Designing a minibinder against Na(+)-translocating NADH-quinone reductase subunit B

The target was Na(+)-translocating NADH-quinone reductase subunit B from Gammaproteobacteria, possibly represented here by a single domain. Its site combined helices and loops, with basic side chains alongside nonpolar ones.

Target sequence: MPISLTHLKMQLKVEKVVFHSLDLSLYQVSAVVGGQELLVTDDDGKPLRDHSLHGLQKHFKAVRAESHVLRQQSAYDEMVGHNHSAADNTMEIPIAINPMV

Starting binder, 94 residues: SPWFNVAGIPGMEAIIEDDDDSGKVIIRFRQSIKKLGLKFEPVKKRVEKLKKEFPDVLASIHNDTPDDEIAIILMMKPKRAQEMIDKIVEIVQN

Predicted structure:
Amino acid sequence: MPISLTHLKMQLKVEKVVFHSLDLSLYQVSAVVGGQELLVTDDDGKPLRDHSLHGLQKHFKAVRAESHVLRQQSAYDEMVGHNHSAADNTMEIPIAINPMV
Amino acid sequence: SPWFNVAGIPGMEAIIEDDDDSGKVIIRFRQSIKKLGLKFEPVKKRVEKLKKEFPDVLASIHNDTPDDEIAIILMMKPKRAQEMIDKIVEIVQN
Repeated sequence: MPISLTHLKMQLKVEKVVFHSLDLSLYQVSAVVGGQELLVTDDDGKPLRDHSLHGLQKHFKAVRAESHVLRQQSAYDEMVGHNHSAADNTMEIPIAINPMV
Repeated sequence: SPWFNVAGIPGMEAIIEDDDDSGKVIIRFRQSIKKLGLKFEPVKKRVEKLKKEFPDVLASIHNDTPDDEIAIILMMKPKRAQEMIDKIVEIVQN
């Protein structure tokens, strides 16, 4: 279930803002609210996307989030490439909430 | 601290933030239920009524159970901000 950025700003607390790297250096974003991960959209219901991670993060200045992470899928499964769930191959890299440098 | 005391309401604090992304103002209120004798459900009902009266204003209300506090969040155009502050003060005093 998605959540608009506008409504995300109305949350008392956001546990985590999760940036996803997509193909072609494109990013989209989800947020963990009340233990539920929700895709973040604009007011028209379209997923927020940007080619700049910094550019996407700037929209979240007014969101009361405890952390920002970049979530990436590992290129290799160290178990010799067996078919695993996406969660098994996922890494989360903490990133600065205010990335001004 | 960027939180300031709301005049005339002991124990209520507020913070005002500009949201450059939307061009709107976000106002956050917090207050201990015990200090004002407020009950969450009556205040929640009044905030819901306020939302219906002002469809151009976003409002949410939260109960911060560990601290026994009420939190109210508003988002609106800057020109509306003072009117909404006055309405929240009225809601909490009743």

The binder faced the site with four strands and a loop, meeting the target's Lys9 through Leu12 and its His59, Ala62 and Arg64. All structures and effects on binding were computed rather than measured, and may be mistaken.

Trial 1 combined D19M and R28A. Binder Asp19 had formed a salt bridge with target Lys9 and touched target Ala62, while binder Arg28 hydrogen-bonded to that alanine's backbone and lay against target Arg64. Predicted binding was much weaker, and no reliable pose emerged. Losing two polar contacts probably outweighed any relief from separating the two arginines.

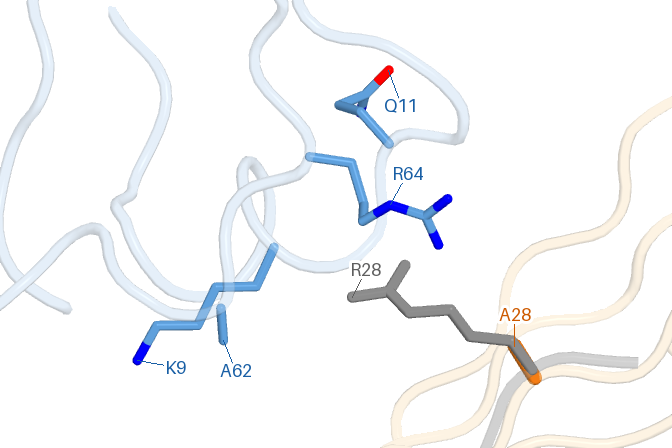
R28A overlaid on the earlier pose, with the old side chain gray, the new one orange, and target Lys9, Gln11, Ala62 and Arg64 blue. Only one of the repeated predictions is pictured each time, with dashes for its possible hydrogen bonds; some don't hold up in repeat predictions, and the text doesn't count them.

Trial 2 replaced the same two residues through D19E and R28Y. The result was a predicted loss, with the binder's placement uncertain. Glutamate kept the negative charge, so either its extra length or the tyrosine may have fitted poorly.

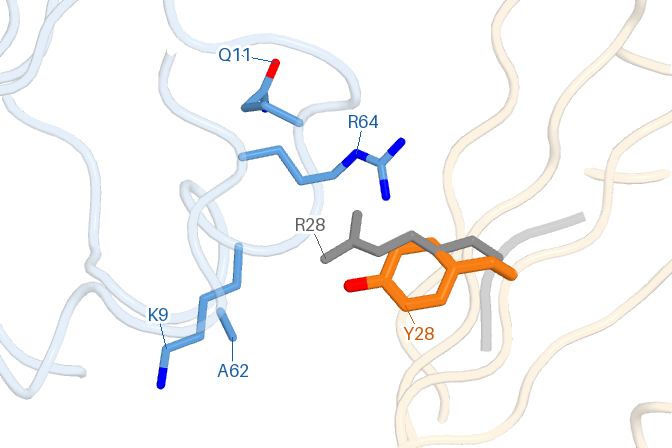
R28Y with target Lys9, Gln11, Ala62 and Arg64.

In trial 3, D19L replaced the partner of target Lys9, and A59V enlarged a residue that grazed target Met10. A large predicted loss followed. The complex could not be modelled confidently, but leucine cannot form a salt bridge, which may have contributed.

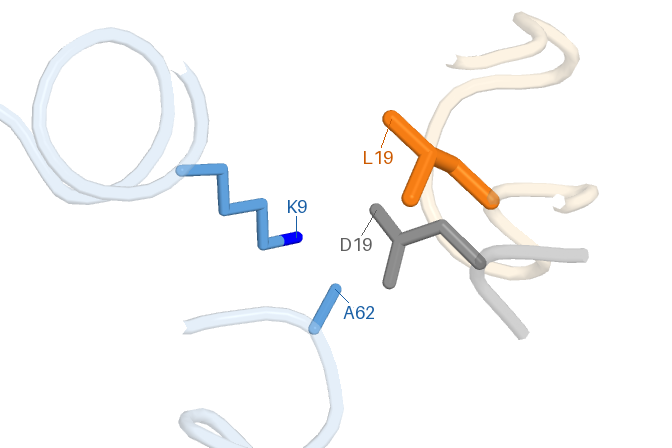
D19L with target Lys9 and Ala62.

Trial 4 made L58N and L74G. Binder Leu58 had rested against target Met10, which binder Leu74 only brushed. Predicted binding became far weaker, leaving no dependable pose. Asparagine plausibly suited the nonpolar methionine poorly, and glycine may have destabilized its strand.

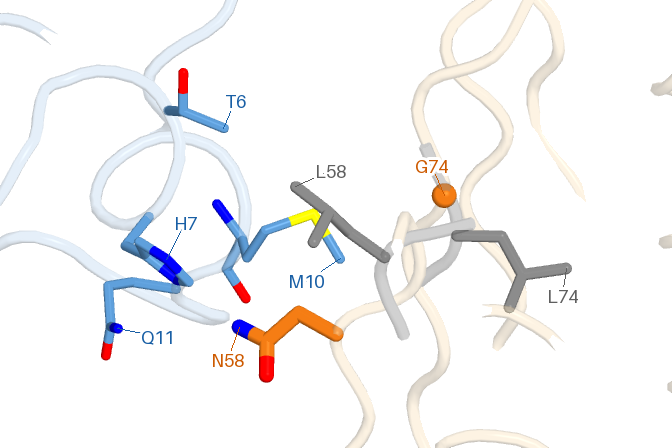
L58N and L74G overlaid on the earlier pose, with target Thr6, His7, Met10 and Gln11.

Trial 5 introduced M76L in the fourth strand, where the methionine had no consistent target contact. This brought a large predicted gain, and the variant became the best design so far. Leu76 also stayed off the interface, but binder Met75 now reached target Thr6, while binder Asp19 lost contact with target Ala62. The benefit was presumably indirect, perhaps from better packing within the binder.

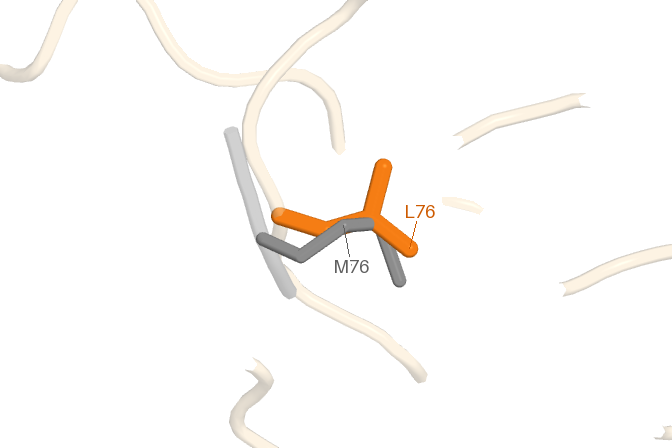
M76L, with no target residue near enough to show.

Trial 6 added H62A and N63P to the Leu76 design. Binder His62 had hydrogen-bonded to the backbone of target Met10 and leaned on target Gln11 and Leu12, whereas binder Asn63 had no regular partner. Predicted binding was much weaker. The new alanine kept none of those contacts, the proline only skimmed target Leu12, and binder Met75 left target Thr6. Removing the histidine seemed the likelier cause, though the changes were not separated.

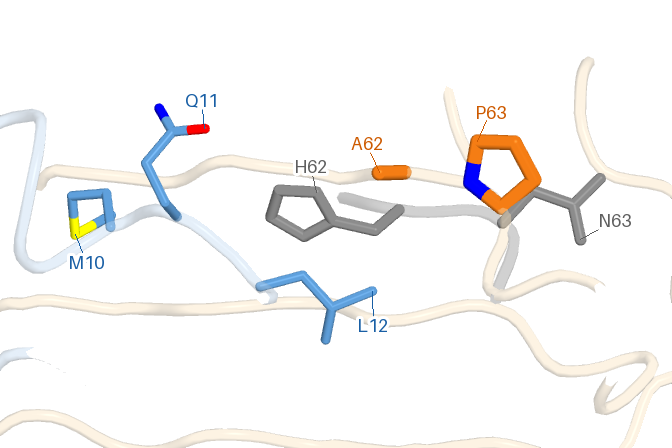
H62A and N63P with target Met10, Gln11 and Leu12.

Trial 7 paired D19Y with D21T. Both binder aspartates had formed salt bridges with target Lys9, and Asp21 also touched and hydrogen-bonded to target His59. The predicted loss was large. Tyrosine scarcely reached the lysine, and threonine held no lasting contact, suggesting that this part of the site needed acidic partners.

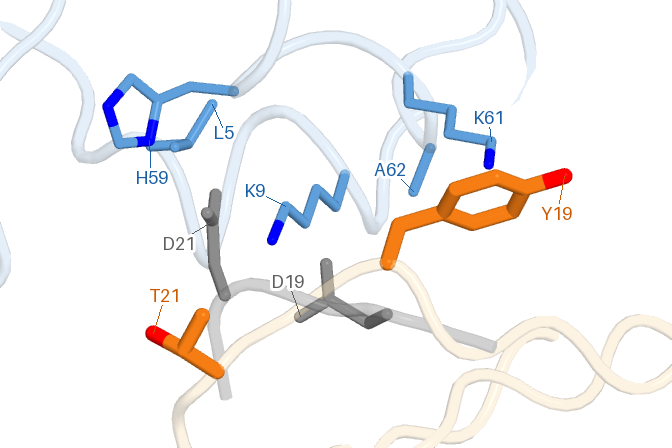
D19Y and D21T with target Leu5, Lys9, His59, Lys61 and Ala62.

In trial 8, I15E replaced a first-strand isoleucine that had just brushed target Arg64. Predicted binding was weaker, even though the glutamate formed a salt bridge with that arginine and binder Glu17 gained contact with target Ala62. These contacts did not explain the loss.

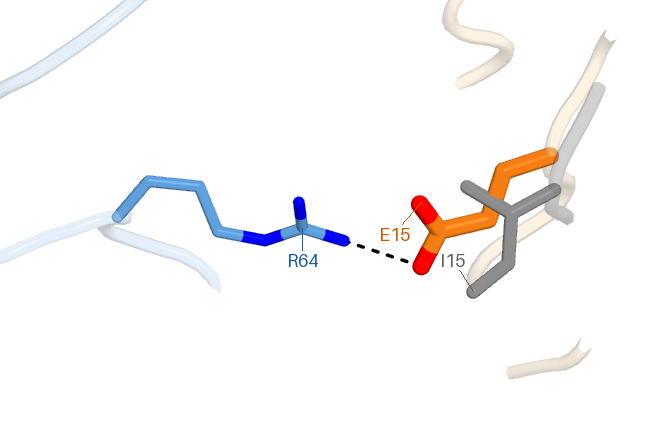
I15E with target Arg64.

Trial 9 combined I26V and S60V. Binder Ile26 had lain against target Lys9, while binder Ser60 touched target Met10 and hydrogen-bonded to its backbone. The pair produced a large predicted loss and no trustworthy pose. Shortening the isoleucine may have loosened packing, or a branched valine replacing serine may have crowded the target backbone.

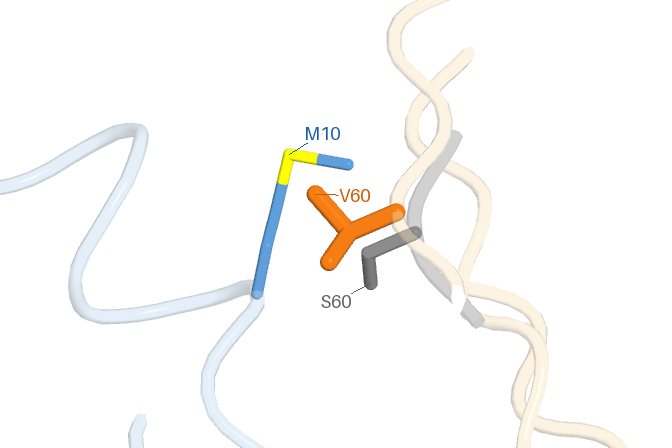
S60V with target Met10.

Trial 10 made the single change E17Q, at a first-strand glutamate that formed a salt bridge with target Arg64. Predicted binding weakened. Glutamine touched target Ala62 instead, and binder Ala71 and Met75 lost their respective contacts with target Leu12 and Thr6. Because glutamine is similar in size but neutral, the charge probably mattered.

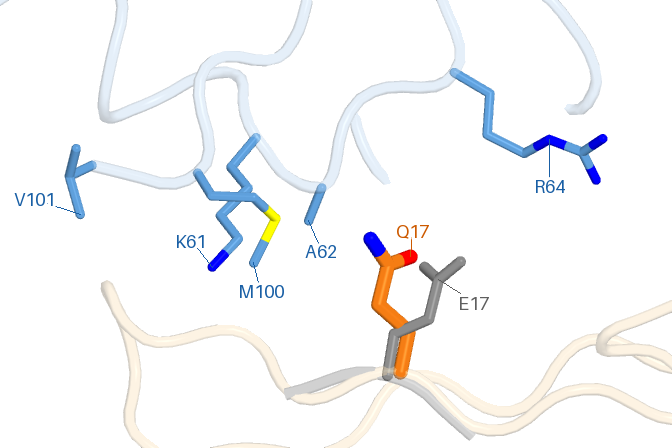
E17Q with target Lys61, Ala62, Arg64, Met100 and Val101.

Trial 11 placed N63P in the third strand and T65P in the following loop, where neither old residue had steadily engaged the target. Predicted binding was stronger, and both prolines joined Leu76 in the best design so far. Binder Pro63 merely grazed target Leu12, and binder Pro65 had no regular contact, so they may have helped by restricting backbone motion. Tolerance of Pro63 here also pointed toward H62A as the problem in trial 6.

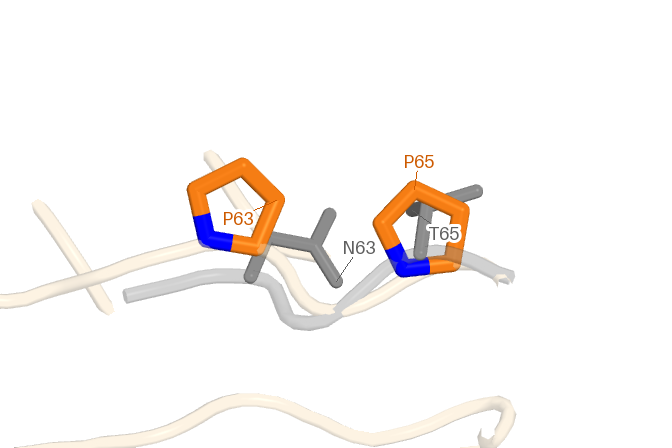
N63P and T65P, with no target residue within drawing range.

Trial 12 brought together E17R, at the partner of target Arg64, and L74S, at a leucine on the fringe of target Met10. Predicted binding was far weaker, and the pose was unresolved. Arginine may have repelled the target's arginine, while serine may have weakened the binder's nonpolar packing.

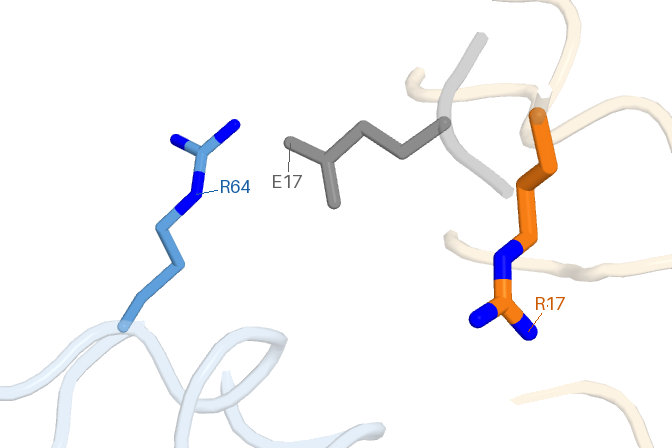
E17R overlaid on the earlier pose, with target Arg64.

Trial 13 tried R28K and L74I. Binder Arg28 had hydrogen-bonded to the backbone of target Ala62 and rested on target Arg64, while binder Leu74 hardly met target Met10. Although both changes were conservative, the predicted loss was large. No reliable pose showed why, but lysine lacks arginine's broad hydrogen-bonding group, and isoleucine branches differently from leucine.

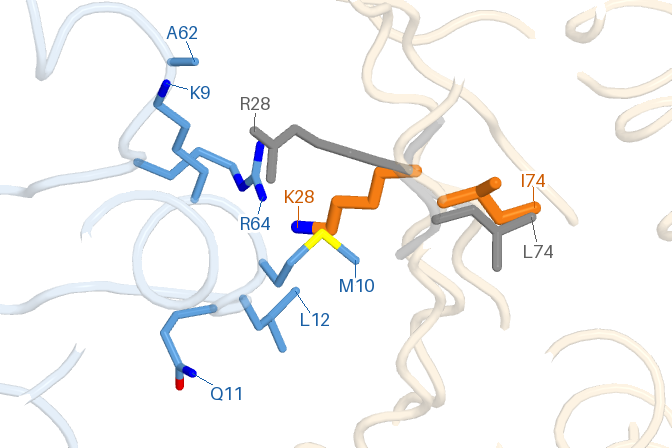
R28K and L74I with target Lys9 through Leu12, Ala62 and Arg64.

In trial 14, D19P replaced an acidic partner of target Lys9, and H62N replaced the ring that met target Met10, Gln11 and Leu12. A large predicted loss resulted, without a credible placement. Proline removed the charge and may have distorted the first strand, while asparagine offered less surface for packing.

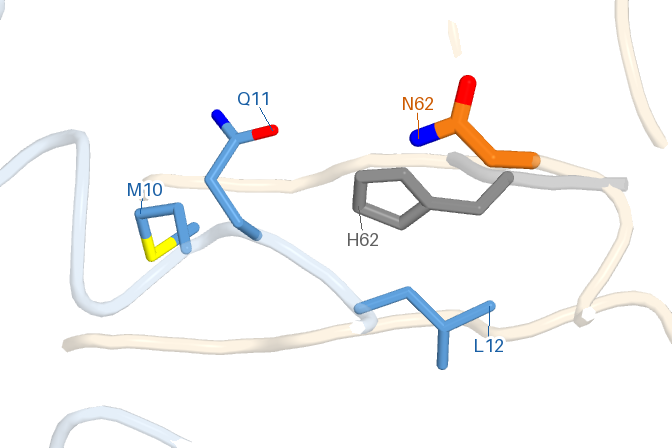
H62N overlaid on the earlier pose, with target Met10, Gln11 and Leu12.

Trial 15 made D67N in a loop and I88V in the second helix, both at positions without persistent target contacts. There was a predicted gain, and both changes entered the best design so far. Neither new residue engaged the target consistently, so the contacts left the gain unexplained.

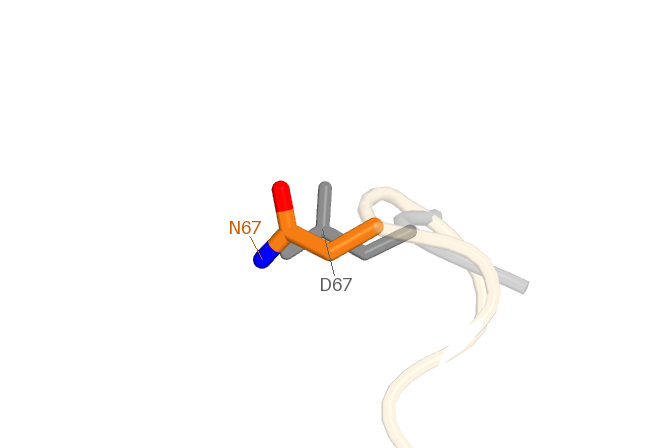
D67N, with no target residue close enough to appear.

Trial 16 combined R28Y and L58F. Binder Arg28 by now hydrogen-bonded to the backbones of target Lys9 and Ala62 and lay against target Arg64, while binder Leu58 touched target Met10. Predicted binding was much weaker. Tyrosine kept the contacts with target Ala62 and Arg64 but lost the bond to Lys9, and phenylalanine reached target Thr6 as well as Met10. Binder Glu17 lost its salt bridge and binder Met75 its contact with target Thr6, so the rings may have displaced useful neighbors.

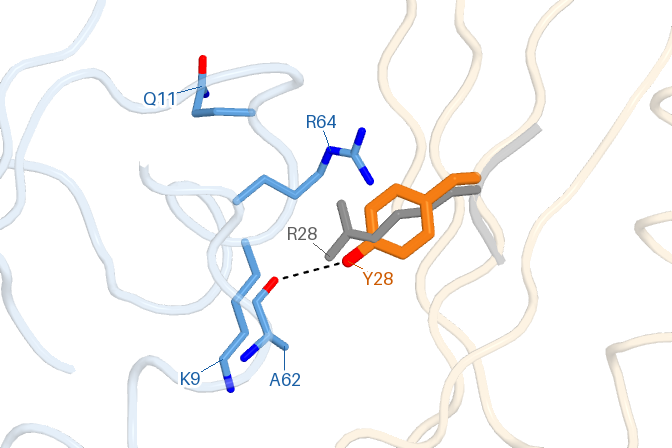
R28Y with target Lys9, Gln11, Ala62 and Arg64.

The best design overall came from trial 15 and carried M76L, N63P, T65P, D67N and I88V. Its predicted binding was much stronger than at the start, and its interface was modelled with confidence.

Final binder: SPWFNVAGIPGMEAIIEDDDDSGKVIIRFRQSIKKLGLKFEPVKKRVEKLKKEFPDVLASIHPDPPNDEIAIILMLKPKRAQEMIDKVVEIVQN

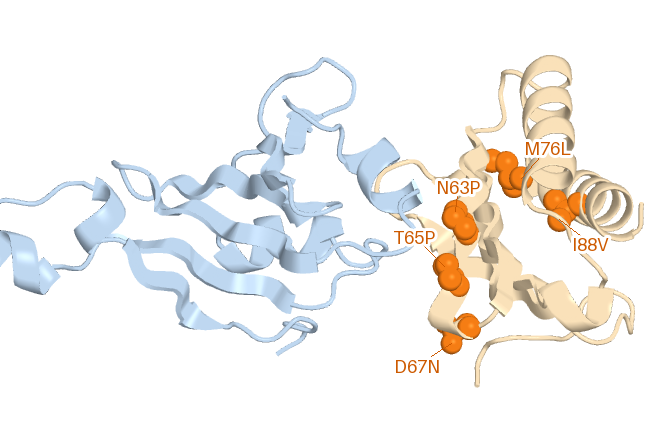
The final complex, with the target pale blue, the binder pale orange, and side chains differing from the start as orange spheres.

For this target, the predictions favored acidic binder residues opposite the basic ones: Asp19 and Asp21 at target Lys9, with Asp21 also meeting target His59, and Glu17 at target Arg64. They favored nonpolar Leu58, Ile73 and Met75 on the binder around target Met10, with binder Ile26 against target Lys9 and binder Asp64 and Ala71 against target Leu12. The binder's long Arg28, small Ser60 and ring-bearing His62 supplied hydrogen bonds to the target backbone. Many of these preferences rested on paired changes or on modelled contacts alone.

Predicted losses accompanied removing the acids that formed salt bridges, adding another at binder position 15, placing aromatic rings at binder positions 28 and 58, and replacing binder Leu74. Every predicted gain came from positions with little or no target contact, so the predictions favored preserving the interface side chains while refining the scaffold behind them.